The starting design was a nanobody (VHH) modelled against a gamma-glutamylcyclotransferase family protein from Solidesulfovibrio.

Target sequence: MVLLYNFFARKRAAESAEGQPGQAGPEATAAGDGSSHVFVYGTLRRGFSNHRFLAGARFVGPGRTVDAHGLYLEAGIPYLAAGEGRYPVIGEVYAVDAAILASLDELEEHPRVYTRRPALIVLGDGRRLTAWVYFANEPQGAPLASGDFADAGGVSSKSGPANSEDNAPD

Starting design: QVQLVESGGALVQPGGSLRLSCAASGFTVSDNPMRWYRQAPGKEREWVAGMRPGASIKSYEDSVKGRFTISRDDARNTVYLQMNSLKPEDTAVYYCNVFLGQNYWGQGTQVTVSS

Structure prediction before any mutation:
């Protein structure tokens, strides 16, 4: 049982045959165990400052967006600009429960600053799935040359001689 | 140990101005989204303004755009809300907020706009 490119297409076809189009919105990102897939490309990635907000989430795998977008960097914070055609965006997919998803929405100030939308992701092992992605409403800062936030020298949560891997305030 | 302490609330006449302060400790304001909320009598708490990490990204609820300005002083670890052209409907308790895995709130500061 693999969530591939055709998962989203099969769900849409079934909805068209049975009822009204458009009922598959948030459910299109479902992981099949009551959780949702989220694709993270910035400070929520492993090794970066906000990764702790994914504590308890199940890591699904590394991945990239199927569609090409743009990344901008301002004050160490990436802003994903939808549909700019520059590159696939590199990141990680997690399965999150409703509580974690709500926490991410608070952190990202959805929908006032970022808008969470479904997007097709190809995992490092070739599987495809639909995941929630936080797109910036108004991208800020300088454009990045690549779709990998790690290449841009983002916020280094691993620097420092002490327990910087634990990003919780003391 | 995370602490937010608001101050600056007062009674003012319509058209007046106030500056609210939120002194933060236990975390760095420049690294976190900082927000102001307000709660009027008999209403739910509502978001008013927010400031993203870094210097320039600010957002406002529609009814306060052009009248309120959020800012911060990183050296003092303090966030401000400059409130101009105040109206009676701005009367509320104003709260400073940060989300660090859970929401943290200050005690609030009362703003009353009345003639």
């Amino acid at each position: 049982m693999v969530l591939l490119y055709n998962f989203f297409a099969r769900k849409r076809a079934a909805e068209s045959a049975e009822g009204q189009p458009g009922q598959a919105g948030p459910e299109a990102t479902a992981a099949g165990d009551g959780s949702s897939h989220v694709f993270v490309y910035g400070t929520l990635r492993r090794g970066f400052s906000n990764h702790r907000f994914l504590a308890g989430a199940r890591f699904v795998g590394p991945g990239r967006t199927v569609d090409a977008h743009g990344l901008y960097l301002e004050a160490g914070i990436p802003y994903l600009a939808a549909g700019e055609g520059r590159y696939p965006v590199i990141g990680e997919v997690y399965a999150v429960d409703a509580a974690i998803l709500a926490s991410l929405d608070e952190l990202e100030e959805h929908p006032r600053v970022y808008t969470r939308r479904p997007a097709l992701i190809v995992l490092g092992d070739g599987r495809r799935l639909t995941a929630w992605v936080y797109f910036a409403n108004e991208p800020q800062g300088a454009p990045l040359a690549s779709g990998d936030f790690a290449d841009a020298g983002g916020v280094s949560s691993k620097s420092g001689p002490a327990n910087s891997e634990d990003n919780a305030p003391d | 140990q995370v602490q937010l302490v608001e101050s600056g609330g007062a009674l003012v006449q319509p058209g007046g101005s106030l500056r609210l302060s939120c002194a933060a400790s236990g975390f760095t304001v420049s690294d976190n989204p900082m927000r102001w909320y307000r709660q009027a009598p008999g209403k739910e708490r509502e978001w008013v303004a927010g400031m993203r990490p870094g210097a320039s990204i600010k957002s406002y609820e529609d009814s306060v755009k052009g009248r309120f300005t959020i800012s911060r002083d990183d050296a003092r670890n303090t966030v401000y809300l400059q409130m101009n052209s105040l109206k009676p409907e701005d009367t509320a308790v104003y709260y400073c907020n940060v989300f660090l895995g859970q929401n943290y709130w200050g005690q609030g500061t009362q703003v009353t706009v009345s003639s």

Numbering runs sequentially along each chain, with no antibody scheme. All structures and outcomes here were computed, and none was measured experimentally.

The binder's R35 (CDR1) and R52 (CDR2) formed salt bridges with an acidic stretch of the target, E106, E108 and E109. Binder F99 (CDR3) lay against a helical patch, and framework W47 against target R112. CDR2's P53 and I57 reached target I77, Y79 and Q140. The best design at each point is called the parent sequence.

## Mutant 1: S56→R

Binder S56, in CDR2, only grazed target E74. Incorporating S56→R was predicted to reduce affinity, and the mutation was dropped. No reliable pose emerged. Arginine beside glutamate looks attractive, but the long side chain may have lacked room to form a salt bridge.

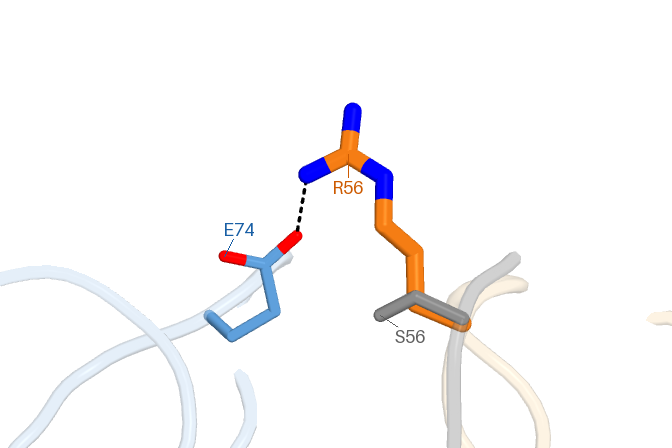
S56→R beside target E74, with the old side chain gray, the new one orange and target residues blue. The close-ups each come from a single predicted structure, whose polar contacts are dashed; some don't hold up in repeat predictions, and the text doesn't count them.

## Mutant 2: R52→S and G54→H

In CDR2, binder R52 formed salt bridges with target E108 and E109, hydrogen-bonded to the L107 backbone and rested on V113, while G54 skimmed E74 and A75. The modelled interface was far worse than that of the parent sequence, which was kept. The mutant could not be placed confidently. Serine lacks arginine's reach and charge, though histidine could also have crowded the loop.

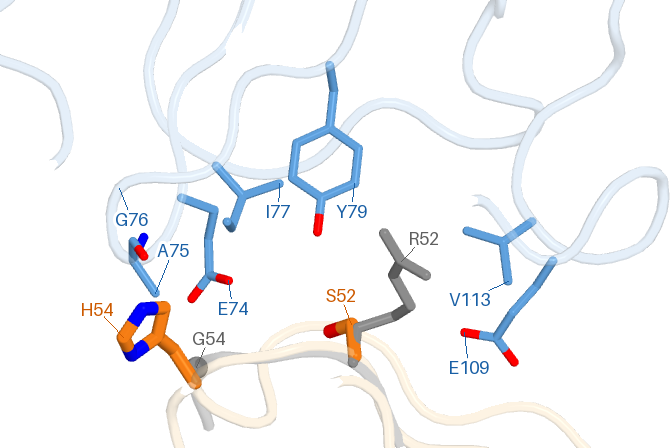
R52→S and G54→H laid onto the parent pose, near target E74, A75, E109 and V113.

## Mutant 3: A55→R and I57→T

Binder A55 brushed target E74, and its CDR2 neighbour I57 lay against Y79 and Q140. With A55→R and I57→T swapped in, the design ended up a much weaker predicted binder and was discarded. Its pose was uncertain. Threonine offers the tyrosine ring less nonpolar surface, and arginine adds bulk, so either could have been responsible.

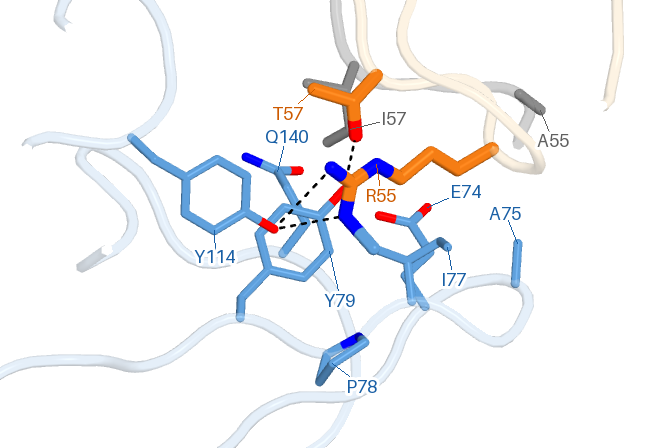
I57→T and A55→R near target E74, Y79 and Q140.

## Mutant 4: P53→Y and L100→F

Binder P53 sat against target I77, while L100 in CDR3 made glancing contact with target R52 and F53. Incorporating both aromatics was predicted to cut affinity sharply, so neither was kept. No dependable pose was found. Tyrosine may have overfilled proline's space or loosened CDR2, but a cost from phenylalanine could not be excluded.

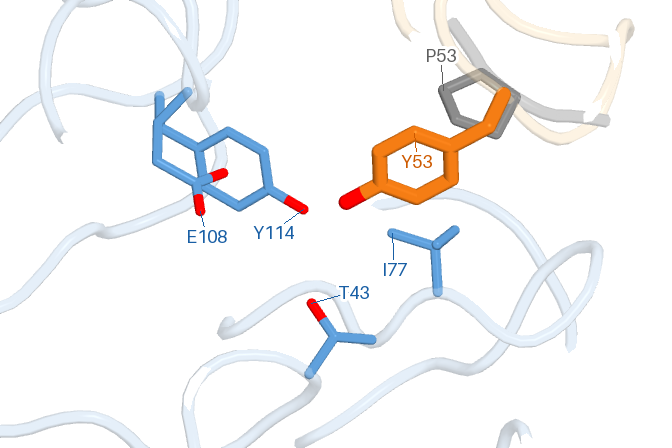
P53→Y laid onto the parent pose, near target I77, E108 and Y114.

## Mutant 5: I57→D and F99→Y

Binder I57 covered target Y79 and Q140, and F99 nestled among F53, S103, E106 and L107. The computed interface fell far below that of the parent sequence, which stayed. The model settled on no clear pose. Both mutations brought polar groups into packed sites, where shedding water was probably costly.

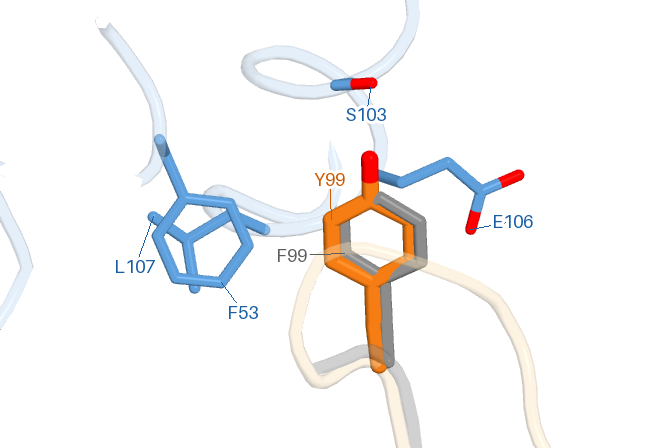
F99→Y laid onto the parent pose, among target F53, S103, E106 and L107.

## Mutant 6: P33→S

Binder P33, in CDR1, lightly touched target L107 and E109. Swapping in serine gave a stronger predicted binder, which became the parent sequence. S33 hydrogen-bonded to E109, as proline cannot, and this probably explained the gain. Binder R52 also rearranged, gaining a hydrogen bond to target Y79 while losing its links to E108 and the L107 backbone.

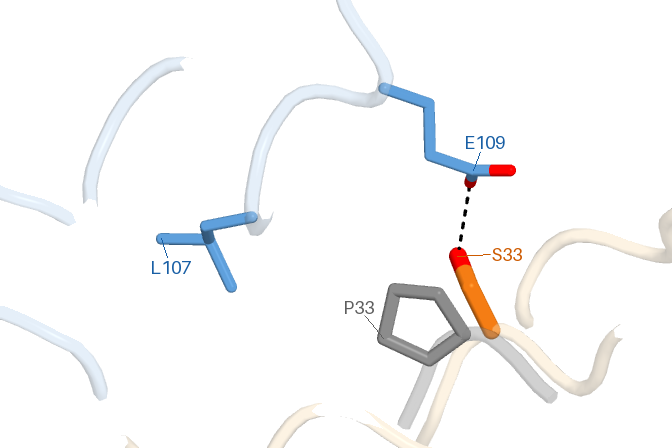
P33→S beside target L107 and E109.

## Mutant 7: F99→Y

Here F99→Y was made alone, altering the binder ring that met target F53, S103, E106 and L107. Incorporating it was predicted to reduce affinity greatly, and phenylalanine stayed. There was no trustworthy pose. The only addition was a hydroxyl, suggesting a site too snug or too nonpolar at the ring's tip to accept it. This mutation might have sufficed to undo mutant 5.

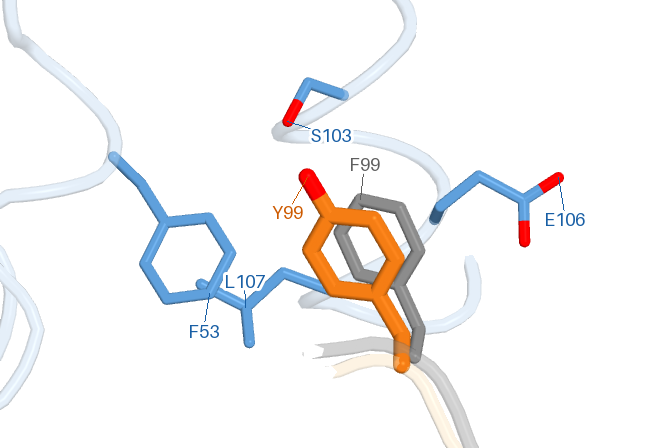
F99→Y alone, laid onto the parent pose beside target F53, S103, E106 and L107.

## Mutant 8: S33→D and F99→V

Binder S33 hydrogen-bonded to target E109, and F99 occupied the patch around F53 and L107. The predicted interface was much poorer than that of the parent sequence, and both mutations were dropped. The pose was unresolved. Aspartate would face a like charge at E109, and valine would leave much of the ring's space empty; either was a plausible cause.

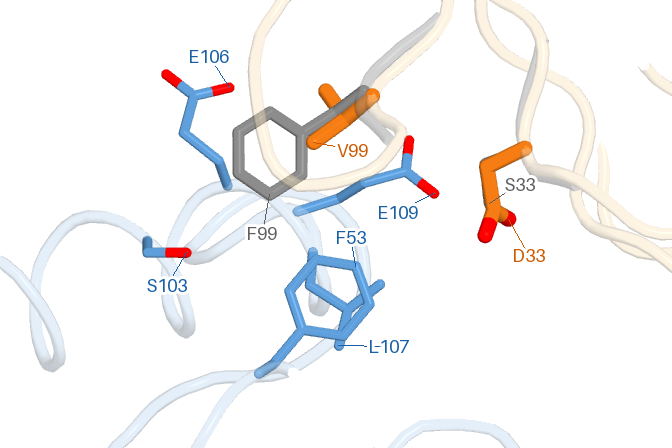
F99→V and S33→D laid onto the parent pose, near target F53, L107 and E109.

## Mutant 9: R52→F and I57→H

Binder R52 now hydrogen-bonded to target Y79, paired with E109 and leaned on V113, while I57 contacted E74, Y79 and Q140. With R52→F and I57→H swapped in, the design ended up a far weaker binder in the model and was set aside. No convincing pose emerged. Phenylalanine, like serine earlier, could not supply the salt bridge, and histidine was another more polar substitute for isoleucine. Their effects could not be separated.

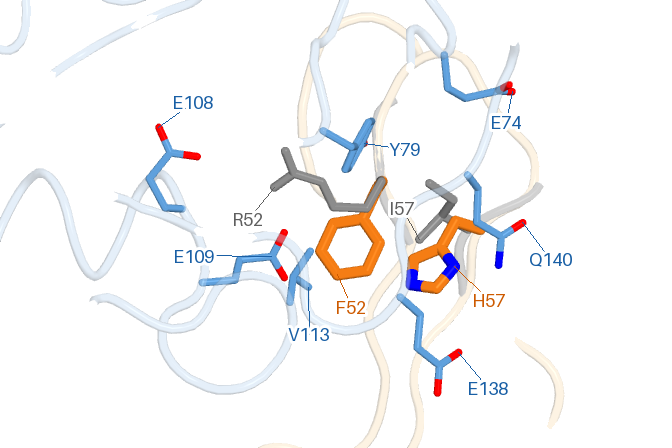
R52→F and I57→H laid onto the parent pose, near target E74, Y79, E109 and Q140.

## Mutant 10: L100→M and G101→L

Binder L100 and G101, both in CDR3, only skirted target F53. Incorporating L100→M and G101→L was predicted to boost affinity, and both entered the parent sequence. L101 settled against target R52 and F53, M100 made no lasting contact, and binder N103 gained a hydrogen bond to target E106. Leucine's added nonpolar surface was a plausible explanation, although the mutations were not tested separately.

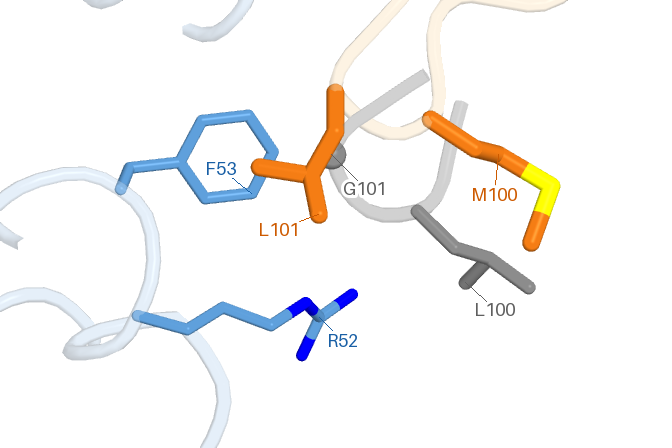
G101→L and L100→M beside target R52 and F53.

## Mutant 11: S33→H and R35→E

Binder S33 hydrogen-bonded to target E109. R35 formed salt bridges with E106 and E109 and bonded to the E106 backbone, despite lying near the target's positive R112. The modelled interface was far worse than that of the parent sequence, which was retained. The mutant had no reliable placement. Reversing the charge probably turned attraction to the glutamates into repulsion, and histidine may have been too large for position 33.

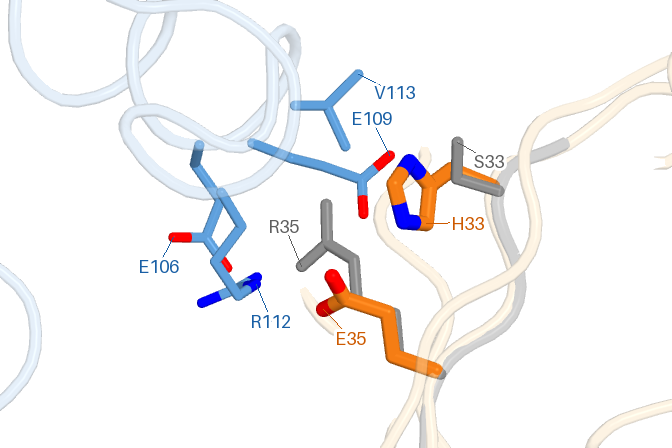
R35→E and S33→H laid onto the parent pose, near target E106, E109 and R112.

## Mutant 12: S33→Y and F99→Y

These mutations replaced the binder serine bonded to target E109 and the phenylalanine beside target F53 and L107. Swapping in the two tyrosines left a much weaker predicted binder, and neither was kept. The pose was again uncertain. Because F99→Y had been so costly alone, this mutant revealed little about tyrosine at 33.

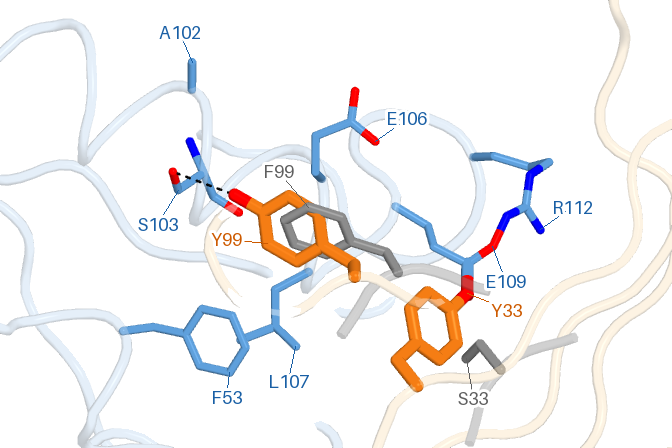
F99→Y and S33→Y near target F53, E106, L107 and E109.

## Mutant 13: N32→H and N103→H

Binder N32 in CDR1 had no persistent target contact, while N103 in CDR3 hydrogen-bonded to target E106. Incorporating the two histidines was expected to raise affinity, and both were carried forward. H103 kept the hydrogen bond and also pressed against E106, whereas H32 still made no stable contact. The ring's extra packing may have helped, though an indirect effect of H32 remained possible.

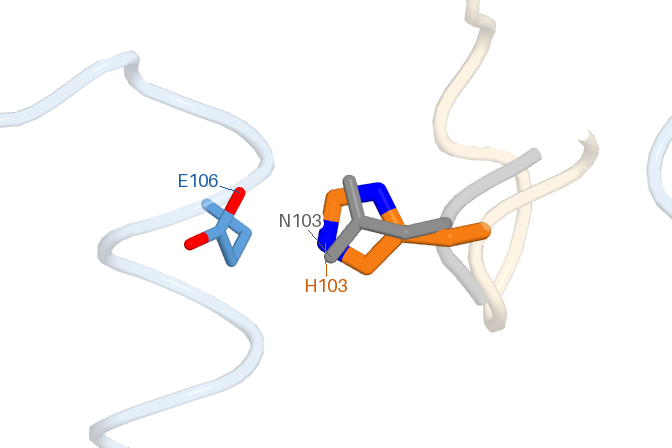
N103→H beside target E106.

## Mutant 14: H32→N and L101→G

Both mutations restored starting residues: binder H32 had no regular partner, and L101 lay against target R52 and F53. The computed interface was far poorer than that of the parent sequence, so H32 and L101 stayed. The pose shifted, with G101 only grazing F53 and N32 brushing target N167. This was consistent with leucine anchoring CDR3, but the paired change prevented a firm attribution.

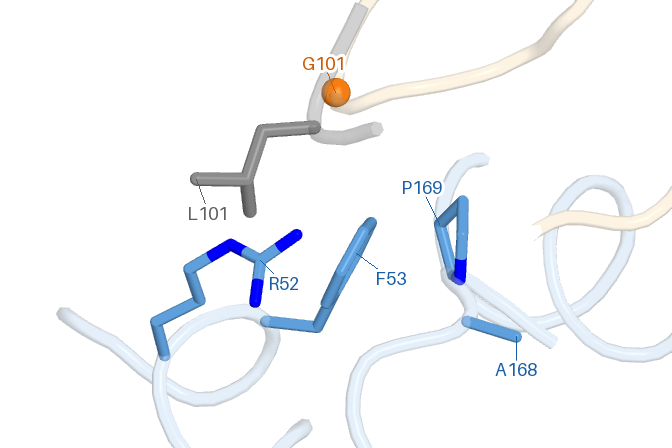
L101→G near target R52 and F53.

## Mutant 15: V29→I and D31→P

In CDR1, binder V29 made no sustained target contact and D31 skimmed target P161. With V29→I and D31→P swapped in, the design ended up a stronger predicted binder, and both were kept. The pose shifted: I29 still had no steady partner, P31 just reached target N167, and binder R35 stopped packing against target E109. These contacts did not explain the gain. Proline may have stiffened the loop, or removing aspartate may have eased repulsion from the acidic surface.

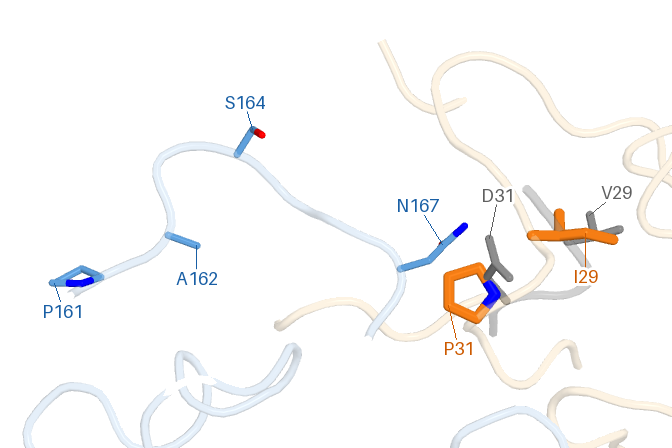
D31→P and V29→I near target P161 and N167.

## The final design

Mutant 15 was the best overall, with a confidently modelled interface predicted to be far better than the starting one. It carried V29→I, D31→P, N32→H, P33→S, L100→M, G101→L and N103→H.

Final sequence: QVQLVESGGALVQPGGSLRLSCAASGFTISPHSMRWYRQAPGKEREWVAGMRPGASIKSYEDSVKGRFTISRDDARNTVYLQMNSLKPEDTAVYYCNVFMLQHYWGQGTQVTVSS

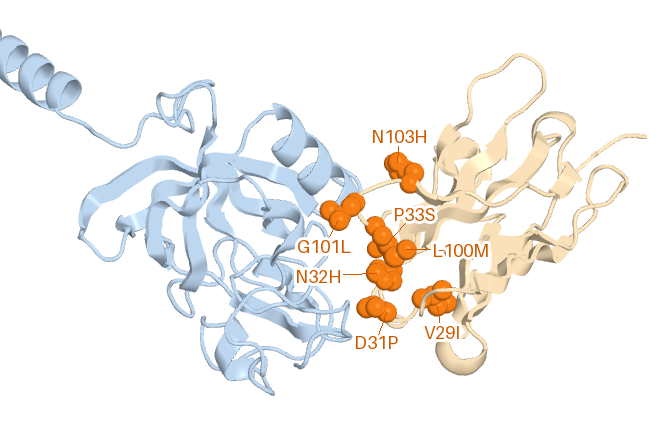
The final complex, with the target pale blue, the binder pale orange and side chains that differ from the start as orange spheres.

## What this target wants

The predictions favored positive charges and hydrogen-bond donors facing the target's acidic stretch. In the final model, binder R35 paired with target E106, and binder R52 paired with E109 while hydrogen-bonding to Y79 and the L107 backbone. A small serine at 33 bonded to E109, and histidine at 103 both bonded to and packed against E106.

Around this polar centre, they favored close nonpolar packing: binder F99 against target F53 and L107, L101 against target R52 and F53, P53 against I77, I57 against Y79, and W47 against R112. Binder S56 finished hydrogen-bonded to target E74.

The clearest things to avoid were tyrosine at binder position 99 and, less severely, arginine at 56, each tested alone. On weaker evidence from paired mutations, the predictions also disfavored losing either interface arginine, placing acid or bulk at 33, enlarging 53, making 57 more polar, and shrinking 99 or 101.